# Minibinder designs against a pentapeptide repeat protein

The target is a pentapeptide repeat-containing protein from Cyanobacteriota.

Target sequence: MQLLETRSCIGCNLQNVDLSGEDLRGVNLSRANLENANLKGAKMMAVVLRDADLKRADLRQADLLAVDFTGANLKGAQFSRTDLAAARICRTIDPNGKLSQRDC

Starting minibinder: QEITVKGDRFAAPPVVVARPDDYVFVLKRTKDGRLSFTAIRGNRESDGEVRRLDDDTYEVRLKKALPGLPTVFRVRVEEPPQ

Every structure and effect here is computed, and none rests on a binding measurement.

## The binder loop facing target Ala66 and Arg88

The first design is F10A+R19Q. Binder Phe10 rests against target Ala66, Ala87 and Arg88, and binder Arg19 hydrogen-bonds to the target's Ala46 backbone. The variant is predicted to bind far less tightly than the running best, here the starting design. No reliable pose emerges; losing either the ring or arginine's reach could be responsible.

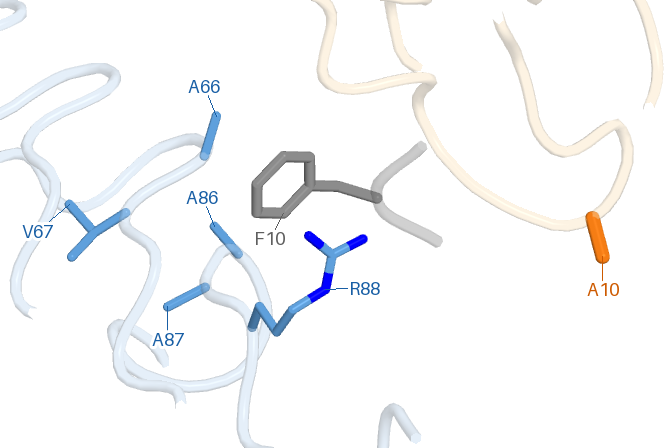
F10A overlaid on the earlier pose near target Ala66 and Arg88, with the old side chain gray, the new one orange and target residues blue. These views use one predicted model apiece and draw its polar contacts as dashes; the discussion ignores those that don't recur across predictions.

F10L+I40V changes the same ring and binder Ile40, which grazes target Arg25 and Met45. The predicted effect on binding is detrimental. The pose is uncertain, but both substitutions remove nonpolar surface, which may matter.

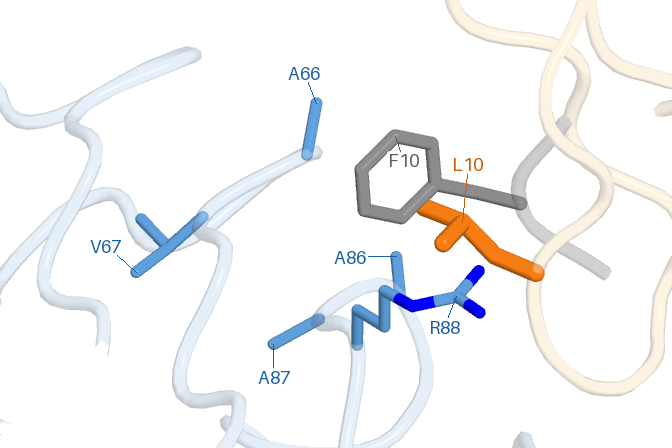
F10L near target Ala66, Ala87 and Arg88.

F10M+E45R also replaces binder Glu45, which forms a salt bridge with target Arg25. The computed verdict is a severely impaired binder. No dependable placement results. Methionine lacks a flat face, and the new arginine might repel target Arg25.

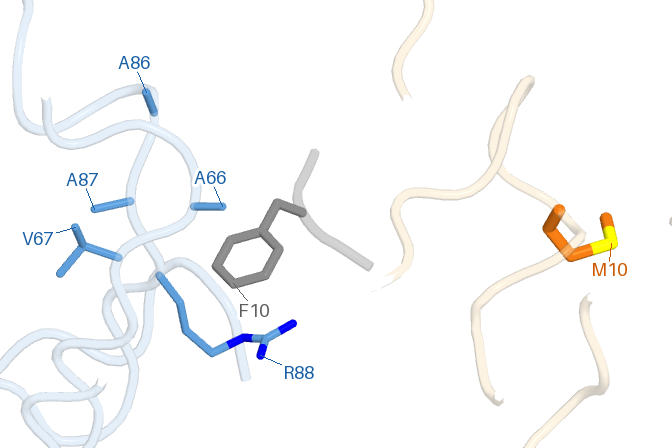
F10M overlaid on the earlier pose near target Ala66 and Arg88.

F10I+V26M+E45R alters those positions plus binder Val26, which lies against target Met45. Predicted affinity comes out far behind the running best. Without a trustworthy pose, ring loss, crowding and charge reversal all remain possible causes.

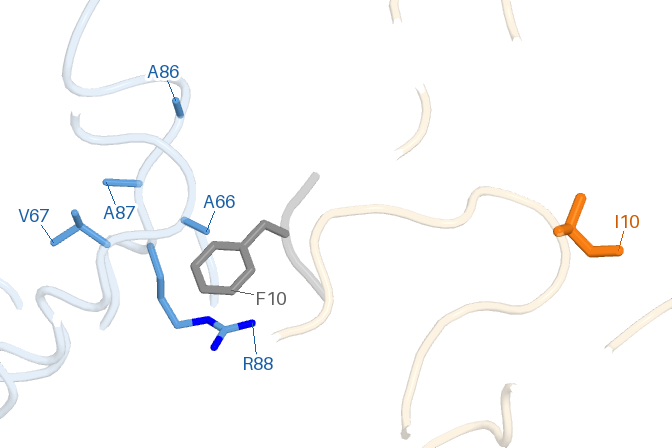
F10I overlaid on the earlier pose near target Ala66 and Arg88.

## The strands and their neighboring loops

In R9K+V24F, binder Arg9 starts with a backbone hydrogen bond to target Arg88, and binder Val24 brushes target Gly26 and Ala46. The modelled complex is much weaker than the running best. Its geometry is unresolved. Lysine keeps the charge and backbone, so the added ring is the more obvious suspect, though it is not tested alone.

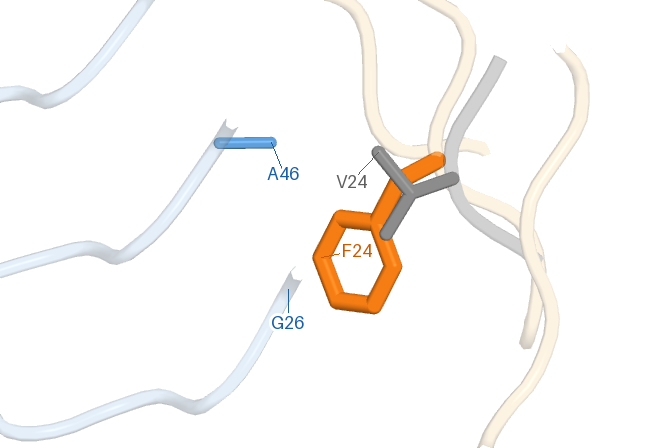
V24F near target Gly26 and Ala46.

I40Y+N43A changes two marginal contacts, binder Ile40 at target Arg25 and Met45, and binder Asn43 at target Arg7. The effect on predicted binding is unfavorable. The variant cannot be placed reliably, and such light contacts do not explain the loss.

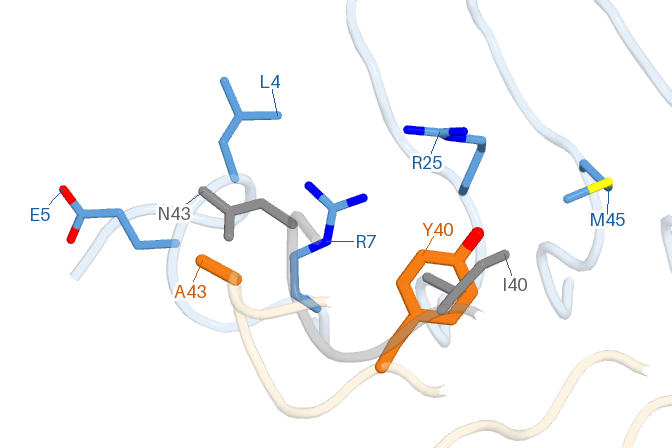
I40Y+N43A near target Arg7, Arg25 and Met45.

D8W+R9K+A12F replaces binder Asp8, salt-bridged to target Arg88 but close to the like-charged target Asp68. It also changes binder Arg9, backbone-bonded to that arginine, and binder Ala12, which skims target Ala85 and Ala86. The predicted verdict is an impaired binder. The pose is doubtful; the missing acid or the added bulk could be costly.

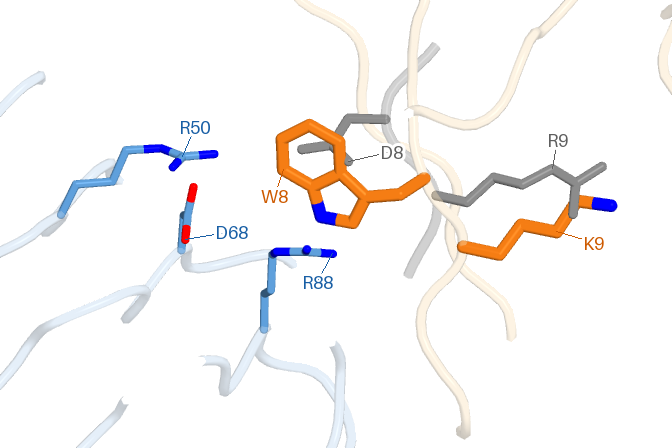
D8W+R9K near target Asp68 and Arg88.

F10Q+R19K revisits the binder's ring at target Ala66 and Arg88 and its hydrogen bond to target Ala46. Expected affinity falls far behind the running best. No credible pose is found. Glutamine is polar, and lysine offers fewer hydrogen-bond donors than arginine, so either may fit poorly.

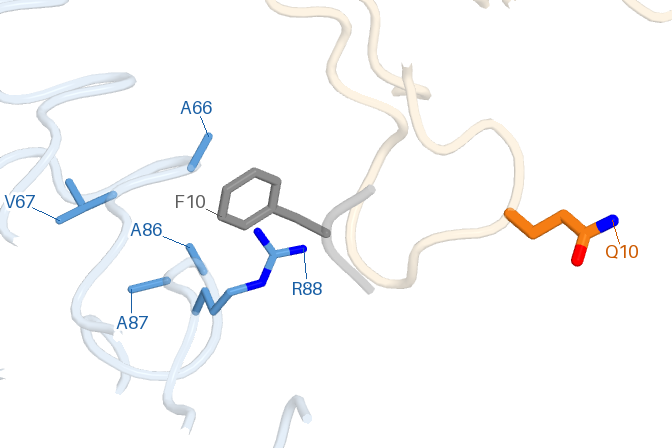
F10Q overlaid on the earlier pose near target Ala66 and Arg88.

D8R+F10I changes binder Asp8 and Phe10, both in contact with target Arg88. The variant is predicted to bind far less tightly than the running best. Placement is uncertain, but a positive charge and a branched side chain plausibly suit that arginine less than an acid and a ring.

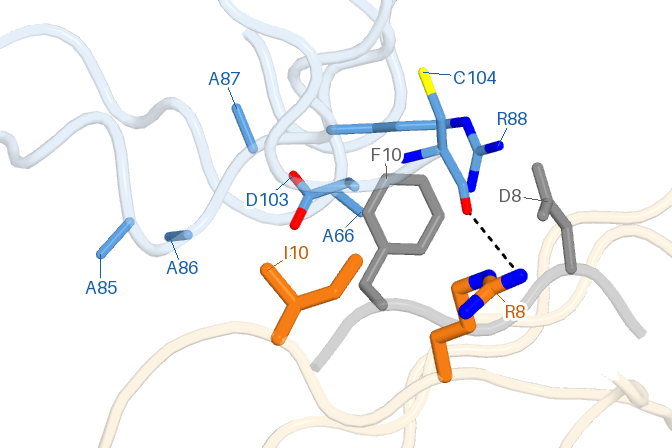
D8R+F10I near target Ala66, Ala86 and Arg88.

## Around target Leu65

A12V+P13F+T38Q alters binder Ala12, lightly touching target Ala85 and Ala86; binder Pro13, against target Leu65 and Ala86; and binder Thr38, against target Met45. The computed effect is detrimental. All three residues grow, suggesting crowding, though there is no reliable pose to confirm it.

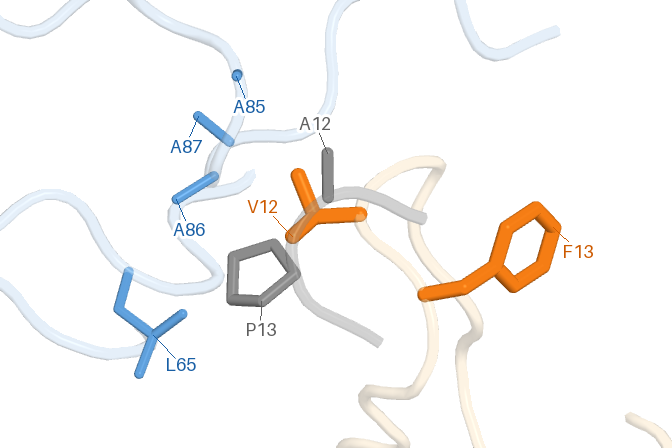
A12V+P13F near target Leu65, Ala85 and Ala86.

K28Y replaces binder Lys28, which leans on target Leu65. The predicted verdict is an improved binder, and it becomes the running best. Tyr28 keeps that contact, while binder Pro13 loses its own with the leucine. The gain belongs to this lone substitution, probably because a ring covers a nonpolar side chain better than a flexible, charged lysine.

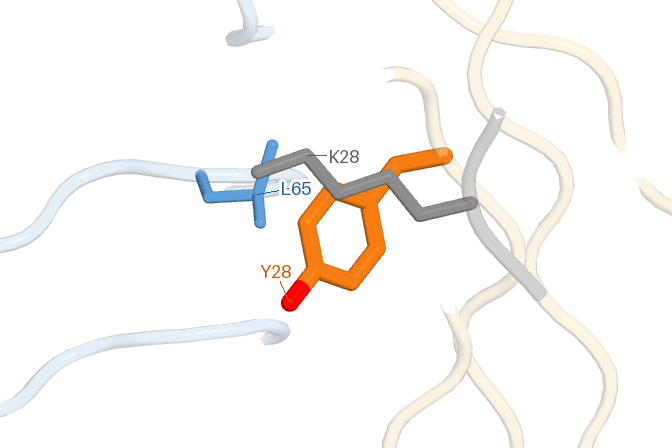
K28Y beside target Leu65.

## The flanks at target Arg25 and Arg88

F10Y+E45F changes binder Phe10, now touching target Ala66, Val67, Asp68, Ala87 and Arg88, and binder Glu45, paired with target Arg25. Predicted affinity comes out about even with the running best, which stays K28Y. Tyr10 hydrogen-bonds to the target's Ala66 backbone but leaves Val67 and Asp68. Phe45 lies against target Arg25, so the salt bridge appears replaceable, at least in this combination.

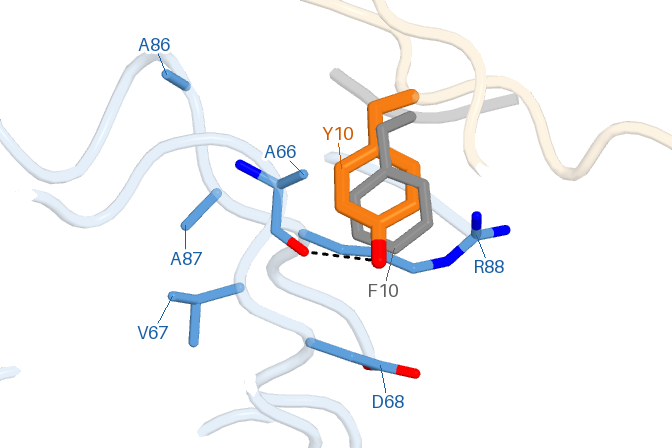
F10Y near target Ala66, Asp68 and Arg88.

F10I+Y28K+E45Q changes the same binder positions and reverts Tyr28, which contacts target Leu65. The modelled complex is less tight than the running best. Ile10 loses target Val67 and Asp68, Lys28 still meets target Leu65, and Gln45 hydrogen-bonds to target Arg25. Binder Val26 also loses target Met45. Undoing K28Y likely contributes, but the other substitutions may too.

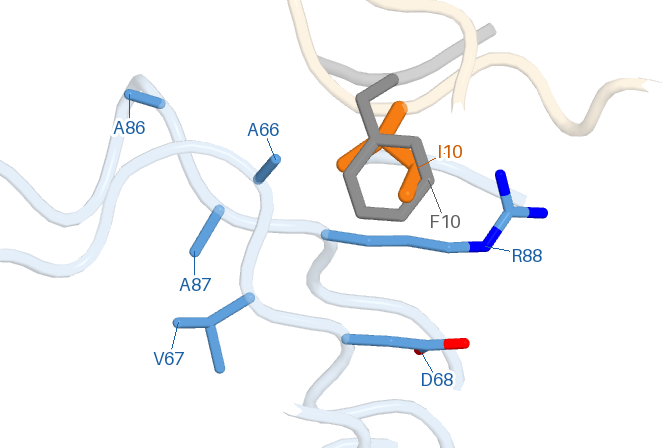
F10I near target Ala66, Val67 and Arg88.

D8E+F10R+A12L replaces the binder's acid and ring at target Arg88, along with binder Ala12, which grazes target Ala85. Predicted binding suffers. Glu8 holds no steady contact, Arg10 brings like charge against target Arg88, and Leu12 still only grazes. The lost salt bridge and added repulsion are plausible causes.

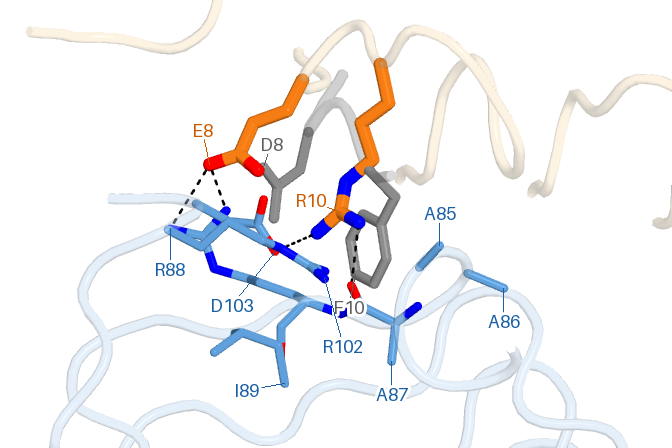
D8E+F10R near target Ala86 and Arg88, with the old binder overlaid on the new pose.

In P13R+V15A+E45F, binder Pro13 has no steady contact, binder Val15 rests on target Ala66, and binder Glu45 pairs with target Arg25. The computed verdict is an improved binder, and all three substitutions carry forward. Arg13 reaches target Leu65 and Ala86, Ala15 brushes target Leu65 and Ala66, and Phe45 lies against target Arg25. The longer residue at 13 and a ring beside arginine may both help, but neither is isolated.

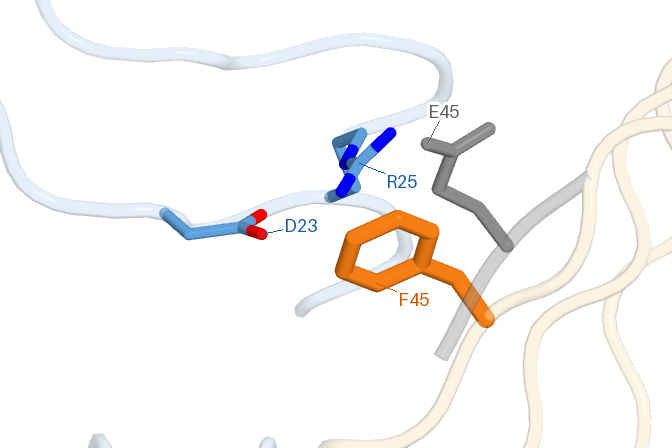
E45F near target Asp23 and Arg25.

F10Y+P14G changes binder Phe10, against target Ala66, Val67, Asp68 and Arg88, and binder Pro14, which has no lasting target contact. Predicted affinity comes out ahead, making this the running best. Tyr10 retains only target Ala66 and Arg88, and Gly14 gains no steady partner, so the contacts do not explain the gain. Glycine might let the loop settle differently.

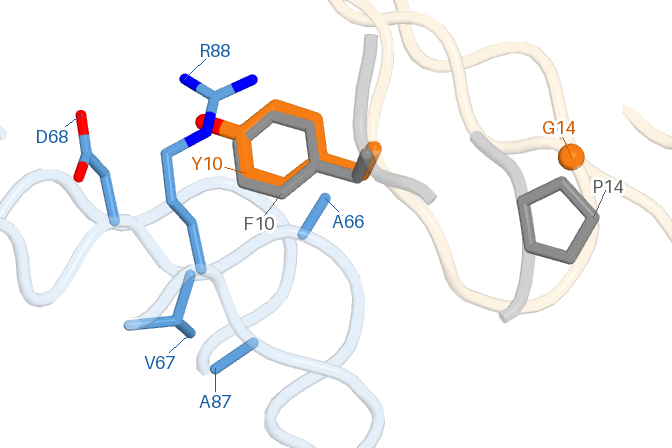
F10Y+P14G near target Ala66, Asp68 and Arg88.

Y10D+R13G replaces binder Tyr10, against target Ala66 and Arg88, and binder Arg13, against target Leu65. The variant is predicted to bind far less tightly than the running best. Asp10 forms a salt bridge with target Arg88 but loses Ala66, and Gly13 merely skims target Ala85. Binder Ala12, Val17 and Phe45 also lose target Ala86, Ala46 and Asp23, respectively. The new charge pair apparently cannot repay the lost packing.

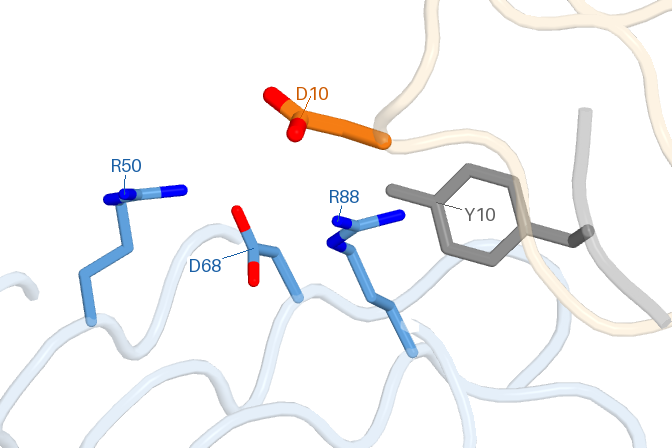
Y10D near target Asp68 and Arg88, with the old binder overlaid on the new pose.

## The whole interface

The best design carries F10Y+P13R+P14G+V15A+K28Y+E45F. It has a confidently modelled interface and is predicted to bind far better than the start.

Final minibinder: QEITVKGDRYAARGAVVARPDDYVFVLYRTKDGRLSFTAIRGNRFSDGEVRRLDDDTYEVRLKKALPGLPTVFRVRVEEPPQ

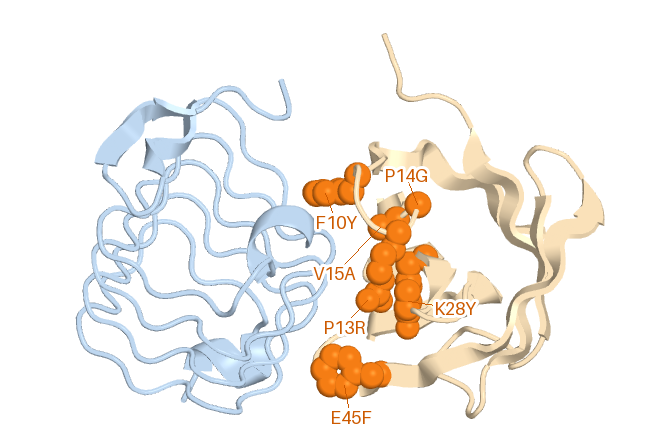
The final complex, with the target pale blue, the binder pale orange and side chains that differ from the start as orange spheres.

The predictions favor covering the target's nonpolar center. Binder Tyr28, the only substitution shown to help alone, spans target Met45 and Leu65. Binder Val26 and Thr38 also meet Met45, while binder Arg13 and Ala15 meet Leu65. Nearby, binder Val17 touches target Ala46, and binder Arg19 hydrogen-bonds to the target backbone at Gly26 and Ala46.

At target Arg88, the models favor a short acid at binder position 8, the backbone hydrogen bond from position 9, and phenylalanine or tyrosine at 10, which also covers target Ala66. On the other flank, binder Phe45 lies against target Arg7, Asp23 and Arg25, while binder Asp47 supplies a salt bridge to Arg25.

The predictions disfavor nonaromatic residues at binder position 10, positive charges facing target Arg25 or Arg88, and larger residues at binder position 12. Each was tried only alongside other substitutions, so these cautions remain inferences.